Nanobody substitutions against a Methylobacterium polyhydroxyalkanoic acid synthase

The starting design was a 116-residue nanobody that sat against the strands of a Methylobacterium polyhydroxyalkanoic acid synthase, using its framework as well as its CDR loops. The target sequence may represent just one domain of the enzyme. All structures and outcomes here came from computational prediction, and no binding was measured in an experiment.

Target sequence: MPKHITLAIPHGLGAEEVRRRLDRQTDWALRRLEKENISVAMTDWSQGGRTFTARALGQDVSGNVVVADDSLWLEAKMPWTIGVFAPAIEAVAKHYAARLLAPGGVA

Starting nanobody: QVQLQESGGGLVQAGGSLRLSCVASGRTISGYPMVWFRQAPGKERKFVAAIKGGTIDYAESVKGRFTISRDNAKNTVHLQMNSLKPEDTAVYYCHSASDDLPVQYWGKGTQVTVSS

Modelled complex:
């Protein structure tokens, strides 16, 4: 059975600024991942949200990002084999989301 | 396919109460986060409350006044809104993540208007 992660992170930046930061980070990350032969597809923003899929070494991760004016929501589904590490993955995701949302932007 | 339908909105005077419902069809909601967002005219969507398993979270602005609950037998999530303020005026949306990720499920919204 796939493993699901839902992570909610409050912020005070407003939705437009968070979407802008995510766009910058996504462009950078996609270029890095393509160099590592990780296939990634993302949709445009719609209704404050965006979806993604990633595939490497036969493993799929899929999910979406919902940006509200006062919070950022990450929802992801991953294969059972990766899902045994879901708590660690959530901790890492929370850490990087906090850096993304920090005053002064992403370092 | 999951469909979400909100109901229970309406016009109420400040200090009053309303109970919103979000009925899901197509799949059981018991294993998935259910979230309420609200959107005032001309504003971006804001988080209100979420329930996932036994964990409940509220926006600070509604804590102590709003209560989220789930009725798994009826595949429904409720939002009890007490001590309503004009600032609570918005369209309230129900959202669910599901097995169909990355597909997003949103209801069409229910209008809540709080008059002073």
């Amino acid at each position: 059975m796939p493993k699901h992660i839902t992570l909610a992170i409050p912020h005070g930046l407003g939705a437009e600024e968070v979407r802008r930061r995510l766009d910058r980070q996504t462009d950078w990350a996609l270029r890095r991942l393509e160099k590592e032969n990780i296939s990634v597809a993302m949709t445009d923003w719609s209704q404050g949200g965006r979806t993604f899929t990633a595939r490497a070494l036969g493993q799929d991760v899929s999910g979406n990002v919902v940006v509200a004016d006062d919070s950022l929501w990450l929802e992801a589904k991953m294969p059972w084999t990766i899902g045994v590490f879901a708590p660690a993955i959530e901790a890492v995701a929370k850490h990087y989301a906090a850096r993304l949302l920090a005053p002064g932007g992403v370092a | 396919q999951v469909q979400l339908q909100e109901s229970g909105g309406g016009l109420v005077q400040a200090g009053g109460s309303l109970r919103l419902s979000c009925v899901a069809s197509g799949r059981t909601i018991s294993g998935y986060p259910m979230v309420w967002f609200r959107q005032a005219p001309g504003k971006e969507r804001k988080f209100v409350a979420a329930i996932k398993g036994g964990t409940i979270d509220y926006a600070e602005s509604v804590k102590g006044r709003f209560t989220i609950s789930r009725d798994n037998a009826k595949n429904t999530v409720h939002l009890q809104m007490n001590s309503l303020k004009p600032e609570d005026t918005a369209v309230y949306y129900c959202h669910s993540a599901s097995d169909d990720l990355p597909v997003q499920y949103w209801g069409k919204g229910t209008q809540v208007t709080v008059s002073s």

Residues are numbered sequentially along each chain, not by an antibody scheme. The binder's Val35, Phe37, Phe47 and Ala50 gathered around the target's Trp73, while its Phe37 and Trp106 covered target Val66. Framework residues 44 to 47 lay along the target loop holding Asp69 and Asp70, and binder Glu44 formed a salt bridge with target Arg19. CDR1 touched the target's His4 and Thr6, and CDR3 stretched over its Thr51, Ser62 to Asn64, and Glu75 to Lys77. Each candidate was built on the best design so far, the working design, and compared with it.

The first candidate changed alanine 97 to aspartate in CDR3, and it scored below the starting design. Ala97 had rested against the target's Glu75, whereas the variant could not be placed with confidence. Putting one carboxylate beside another probably introduced repulsion.

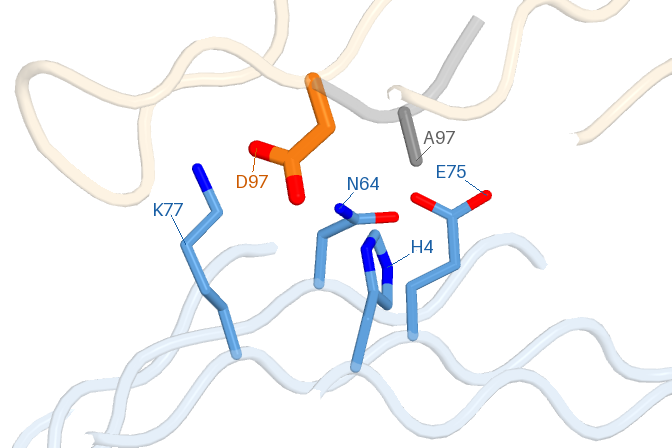
Alanine 97 to aspartate near target His4, Asn64, Glu75 and Lys77, with the old side chain in gray, the new one in orange and target residues in blue. The close-ups each come from a single predicted structure, whose polar contacts are dashed; the text counts only contacts that most of the models share.

Changing glutamine 104 to aspartate, later in CDR3, was computed to be unfavorable. The glutamine had lain against the target's Thr51 and Asn64, and no reliable pose emerged without it. Aspartate is shorter, charged and unable to donate a side-chain hydrogen bond, so it may have been a poor stand-in for the neutral amide.

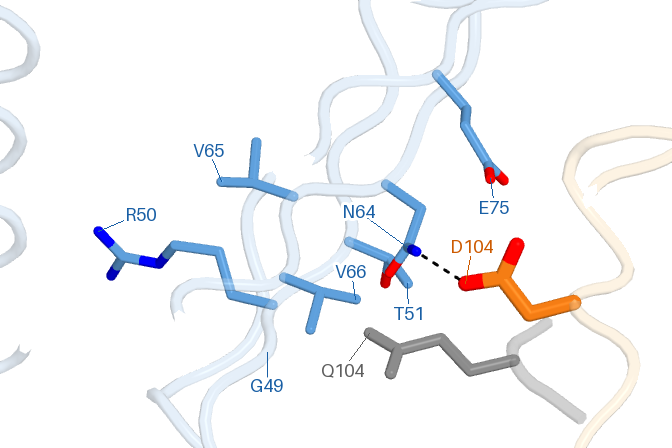
Glutamine 104 to aspartate, with target residues including Thr51, Asn64 and Val66.

Next, leucine 101 to arginine was paired with glutamine 104 to tyrosine, and predicted binding was reduced. Leu101 in CDR3 had packed against the target's Gly63, Glu75, Ala76 and Lys77, with a backbone hydrogen bond to its Ser62. The variant's placement was uncertain, and with two contacting residues replaced together, neither could be singled out.

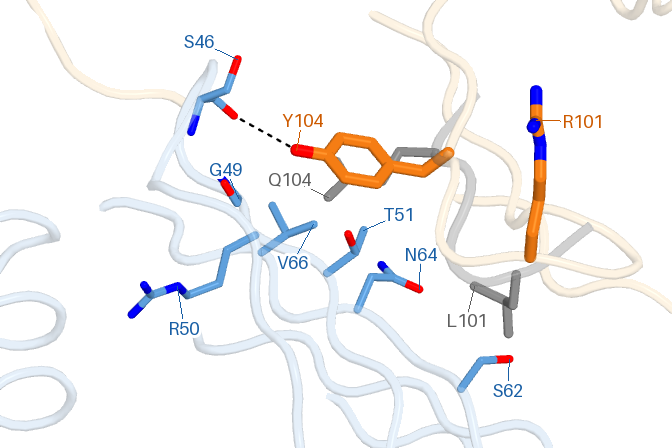
Leucine 101 to arginine and glutamine 104 to tyrosine, with target residues including Thr51, Ser62 and Asn64.

With serine 98 changed to tyrosine in CDR3, the nanobody was predicted to bind worse. The serine had only grazed the target's His4, so the old contacts did not explain why the variant lacked a dependable pose.

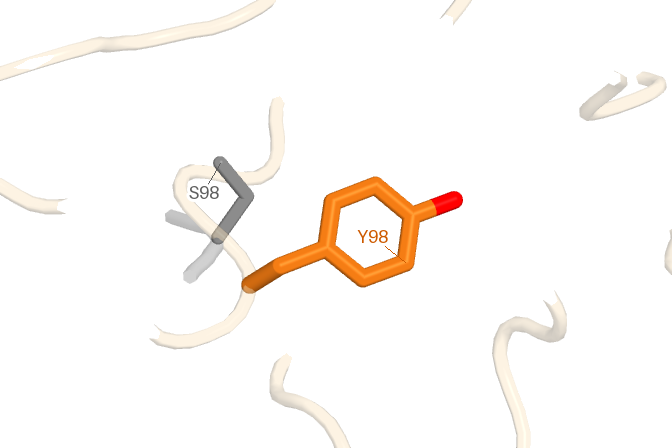
Serine 98 to tyrosine, with no target residue close enough to be drawn.

Serine 98 to arginine scored below the working design and likewise left the pose unresolved. Since an aromatic and a charged replacement both fared poorly where there was little contact to lose, the small serine may have mattered for the shape of the loop.

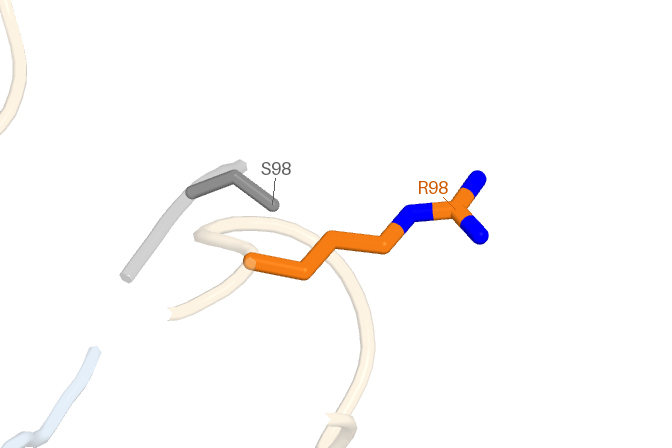
Serine 98 to arginine, with the variant laid onto the earlier design's pose and no target residue near enough to draw.

Combining histidine 95 to glutamate with serine 98 to arginine was computed to be unfavorable. His95 in CDR3 had leaned on the target's Glu75 and hydrogen bonded to it, and no trustworthy arrangement was found for the variant. A glutamate there could have repelled Glu75, but Arg98 had already been unfavorable alone, so the cost of Glu95 remained unknown.

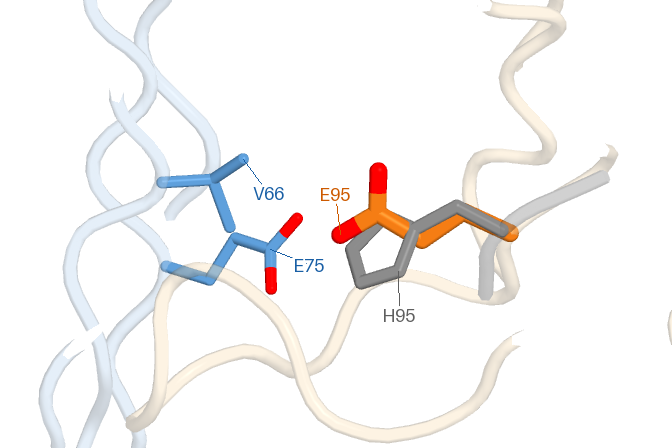
Histidine 95 to glutamate beside target Val66 and Glu75, with the variant laid onto the earlier design's pose.

Another candidate carried tyrosine 32 to serine in CDR1 and aspartate 99 to asparagine in CDR3, and it was predicted to bind worse. Tyr32 had packed against the target's His4, and the backbone of Asp99 had bonded to the target's Lys77. Losing the ring or the negative charge near that lysine could have mattered, but the uncertain pose offered no way to tell.

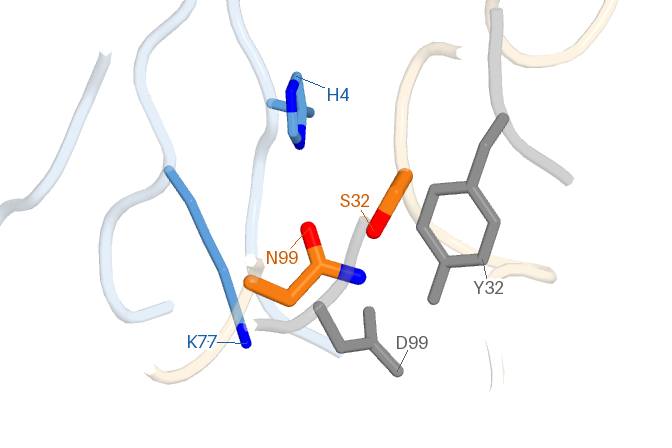
Tyrosine 32 to serine and aspartate 99 to asparagine, with target His4 and Lys77.

When lysine 52 to alanine was tried in CDR2, predicted binding was reduced. The lysine had made only a glancing contact with the target's Thr6, too little to account for the variant having no convincing pose.

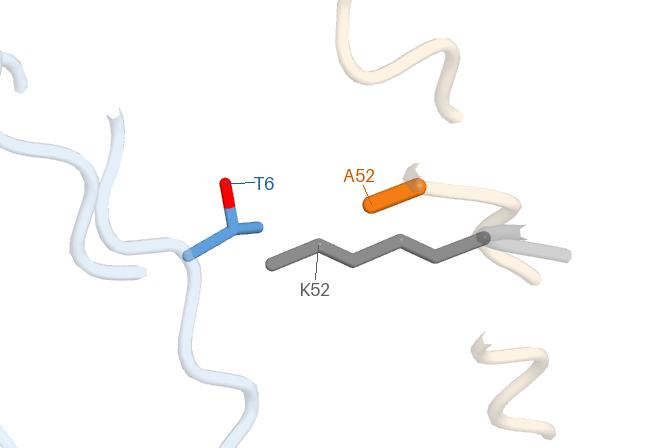
Lysine 52 to alanine next to target Thr6.

Aspartate 57 to glutamine in CDR2, together with alanine 97 to serine, scored above the working design. Asp57 had made no lasting contact, but the longer, neutral Gln57 hydrogen bonded to the target's Thr6 and the backbone of its Ala8. Ser97 touched target Asn64 and hydrogen bonded to target Glu75, where alanine had only packed. The binder's Phe47 also gained contact with target Ala8, although its Leu101 loosened its hold. Either new polar side chain could have supplied the gain, and both were carried forward.

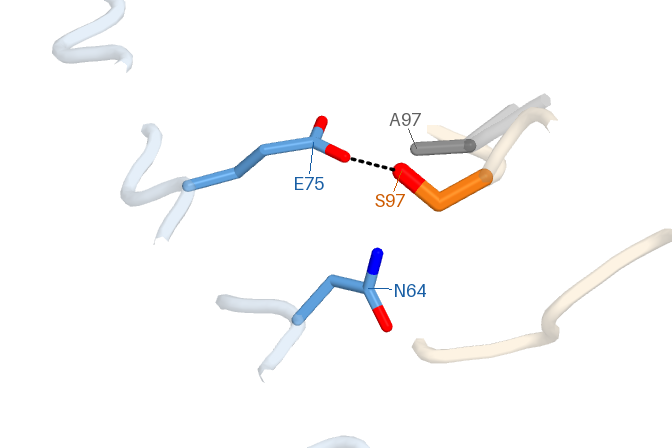
Alanine 97 to serine beside target Asn64 and Glu75, with the old binder laid onto the new pose.

On that background, glutamine 104 to leucine was predicted to bind far worse. In the working design, Gln104 hydrogen bonded to the target's Asn64 and to the backbone of its Arg50 and Val65, besides packing on its Gly49 and Thr51. The leucine variant had no credible pose. Leucine is similar in size but has no polar group, so this result and the earlier aspartate suggested that the site favored the amide.

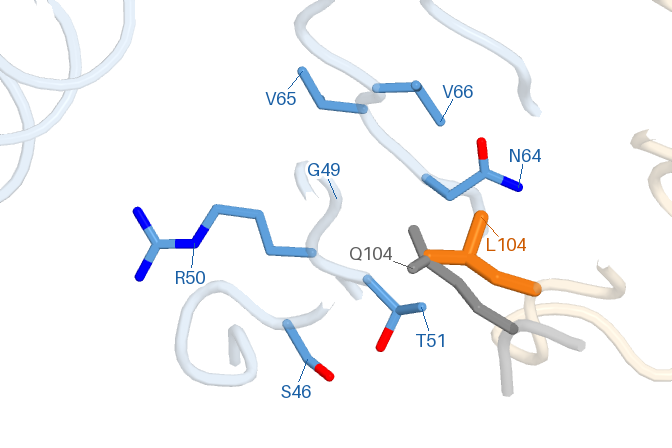
Glutamine 104 to leucine, with target residues including Arg50, Thr51, Asn64 and Val65.

Proline 102 to leucine in CDR3 was computed to be favorable. Both residues packed against the target's Thr53, and the proline's backbone hydrogen bond to target Thr51 disappeared. Nearby, however, the backbones of binder Asp99 and Asp100 gained bonds to target Lys77 and Ser62, respectively, and Ser97 took over from His95 in bonding to target Asn64. Removing the rigid proline may have let the loop settle more comfortably against the strands. Leu102 joined the working design.

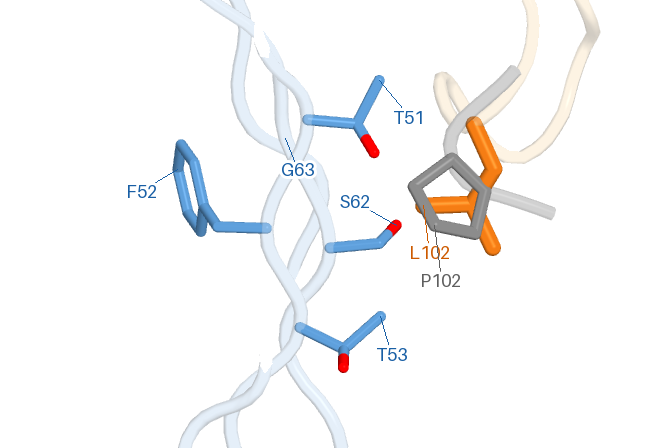
Proline 102 to leucine, with target residues including Thr51, Thr53 and Ser62.

The pairing of proline 33 to arginine in CDR1 with serine 97 to threonine scored below the working design. Arg33 formed a salt bridge with the target's Glu75, but Thr97 only brushed Asn64 and Glu75, the target residues to which serine had hydrogen bonded. Binder Val35 lost its contact with target Trp73, and binder Phe47 and Gln57 lost theirs with target Ala8. The salt bridge apparently did not make up for these losses, though neither substitution was tested alone.

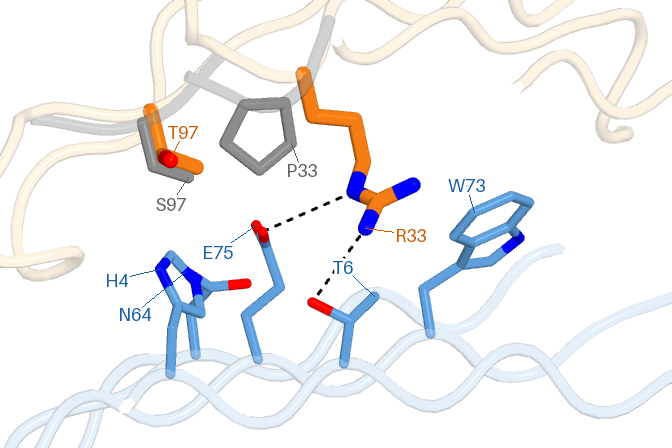
Proline 33 to arginine and serine 97 to threonine, with target His4, Thr6, Asn64, Trp73 and Glu75.

With leucine 101 changed to tyrosine, predicted binding was improved. By this stage the leucine lay against the target's His4, Gly63, Glu75, Ala76 and Lys77, and its backbone bonded to target Asn64. Tyrosine kept all of this and added a hydrogen bond to His4. A broad ring with a polar tip plausibly suited a patch that offered both packing surface and polar partners. Tyr101 was kept.

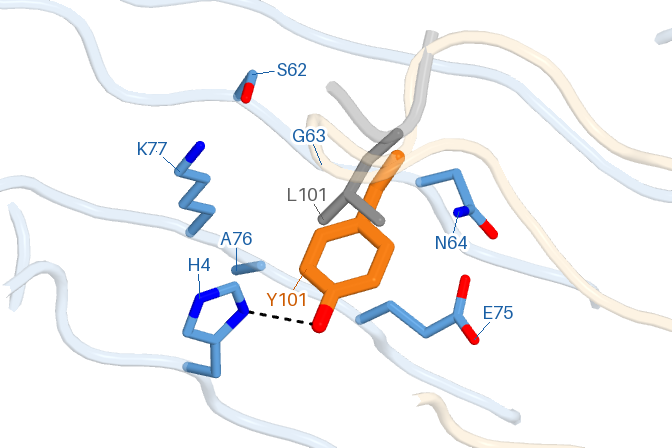
Leucine 101 to tyrosine, with target residues including His4, Gly63, Glu75 and Lys77.

Tyrosine 101 to glycine was then predicted to bind worse. The backbone bond to the target's Asn64 survived, but the ring's packing and its bond to target His4 vanished, as did the bond from binder Ser97 to Asn64. This suggested that the side chain itself had been contributing.

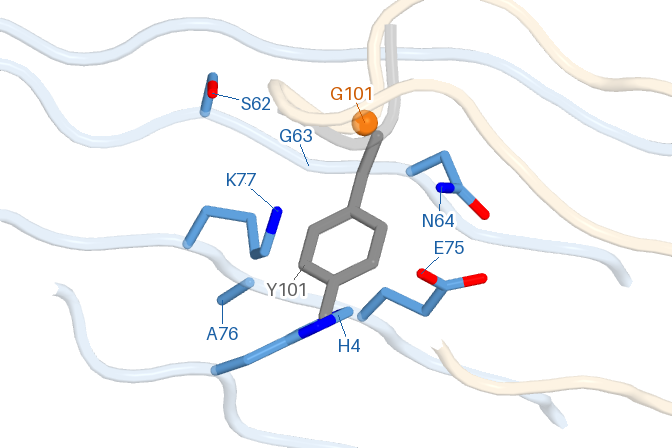
Tyrosine 101 to glycine, with target residues including His4, Asn64, Glu75 and Lys77.

For serine 97 to arginine combined with tyrosine 101 to proline, predicted binding was essentially unchanged. Pro101 gave up the tyrosine's contacts and touched the target's Thr53 instead. Arg97 extended over target Ser62 to Asn64, hydrogen bonding to Ser62 and forming a salt bridge with target Glu75, while binder Gly31 and Tyr32 picked up target His4. These gains may have made up for the missing ring, but the pair offered no advantage and was not adopted.

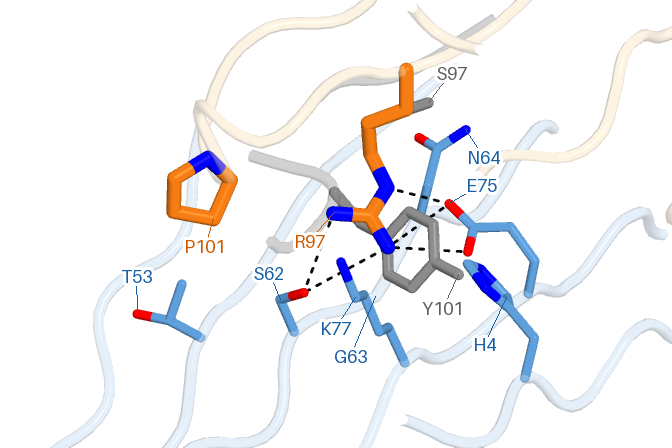
Serine 97 to arginine and tyrosine 101 to proline, with the old binder laid onto the new pose and target residues including Thr53, Ser62 and Glu75.

Valine 35 to threonine in CDR1 was computed to be unfavorable. Valine had packed against the target's Trp73, and threonine hardly reached it. The two have nearly the same shape, so trading a methyl for a hydroxyl probably spoiled a nonpolar contact with the indole.

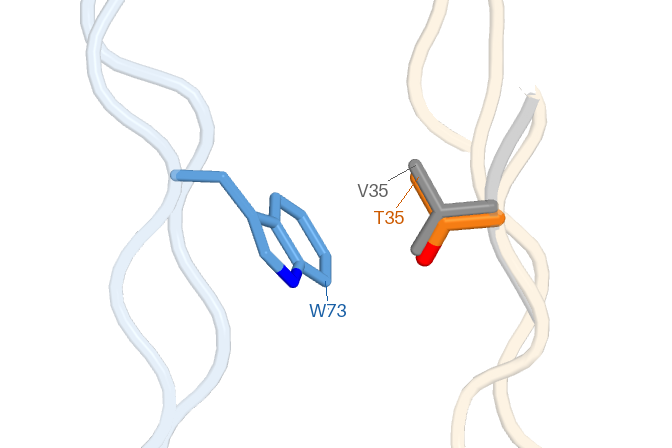
Valine 35 to threonine beside target Trp73.

Tyrosine 101 to histidine scored about level with the working design. Histidine covered the same target residues, kept a hydrogen bond to target His4 and added one to target Glu75, but the bonds from its own backbone and from binder Ser97 to target Asn64 were lost. Either polar ring seemed to suit the site, and tyrosine stayed.

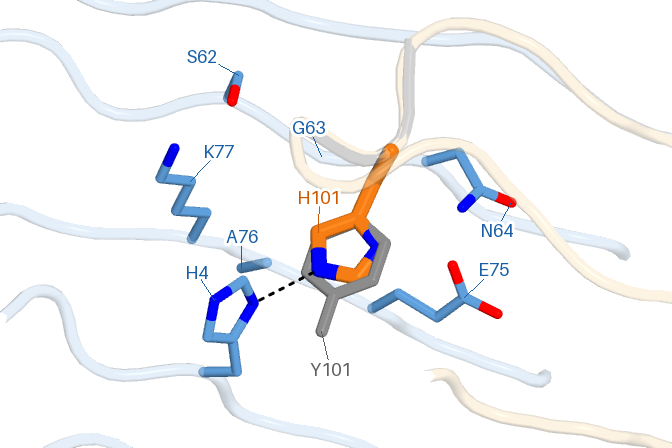
Tyrosine 101 to histidine, with target residues including His4, Asn64, Glu75 and Lys77.

The best design overall therefore carried aspartate 57 to glutamine, alanine 97 to serine, leucine 101 to tyrosine and proline 102 to leucine. It was predicted to bind far better than the starting design, with moderate confidence in the modelled interface.

Final nanobody: QVQLQESGGGLVQAGGSLRLSCVASGRTISGYPMVWFRQAPGKERKFVAAIKGGTIQYAESVKGRFTISRDNAKNTVHLQMNSLKPEDTAVYYCHSSSDDYLVQYWGKGTQVTVSS

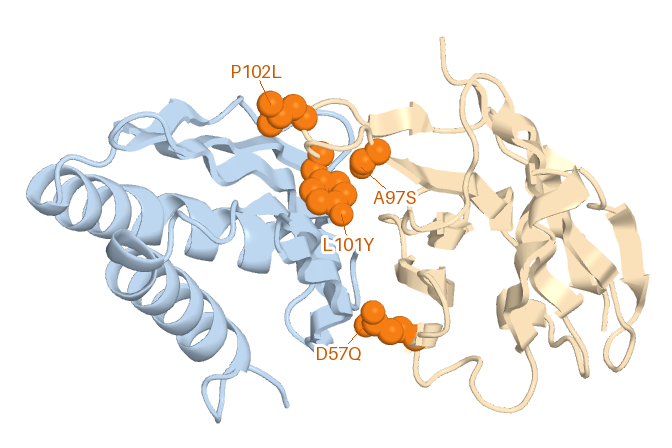
The whole final complex, with the target in pale blue, the binder in pale orange and the side chains that differ from the start as orange spheres.

Taken together, the predictions favored a binder that covered the target's Trp73 and Val66 with nonpolar side chains and met the surrounding polar surface with hydrogen bonds. Binder Val35 did better than threonine against Trp73, while Phe37, Phe47, Ala50, Trp106 and the Glu44 salt bridge remained in the interface without being tested. CDR3 did best with a polar ring at 101 facing the target's His4 and Glu75, leucine rather than proline at 102 over its Thr53, and glutamine at 104 beside its Asn64. Serine at 97, bonding to target Asn64 and Glu75, and glutamine at 57, reaching target Thr6 and Ala8, were favored as a pair. The predictions argued against an acid at binder position 97 facing Glu75, replacing Gln104, stripping position 101 to glycine, enlarging Ser98 or trimming Lys52, even though those last two residues had shown little direct contact at the start.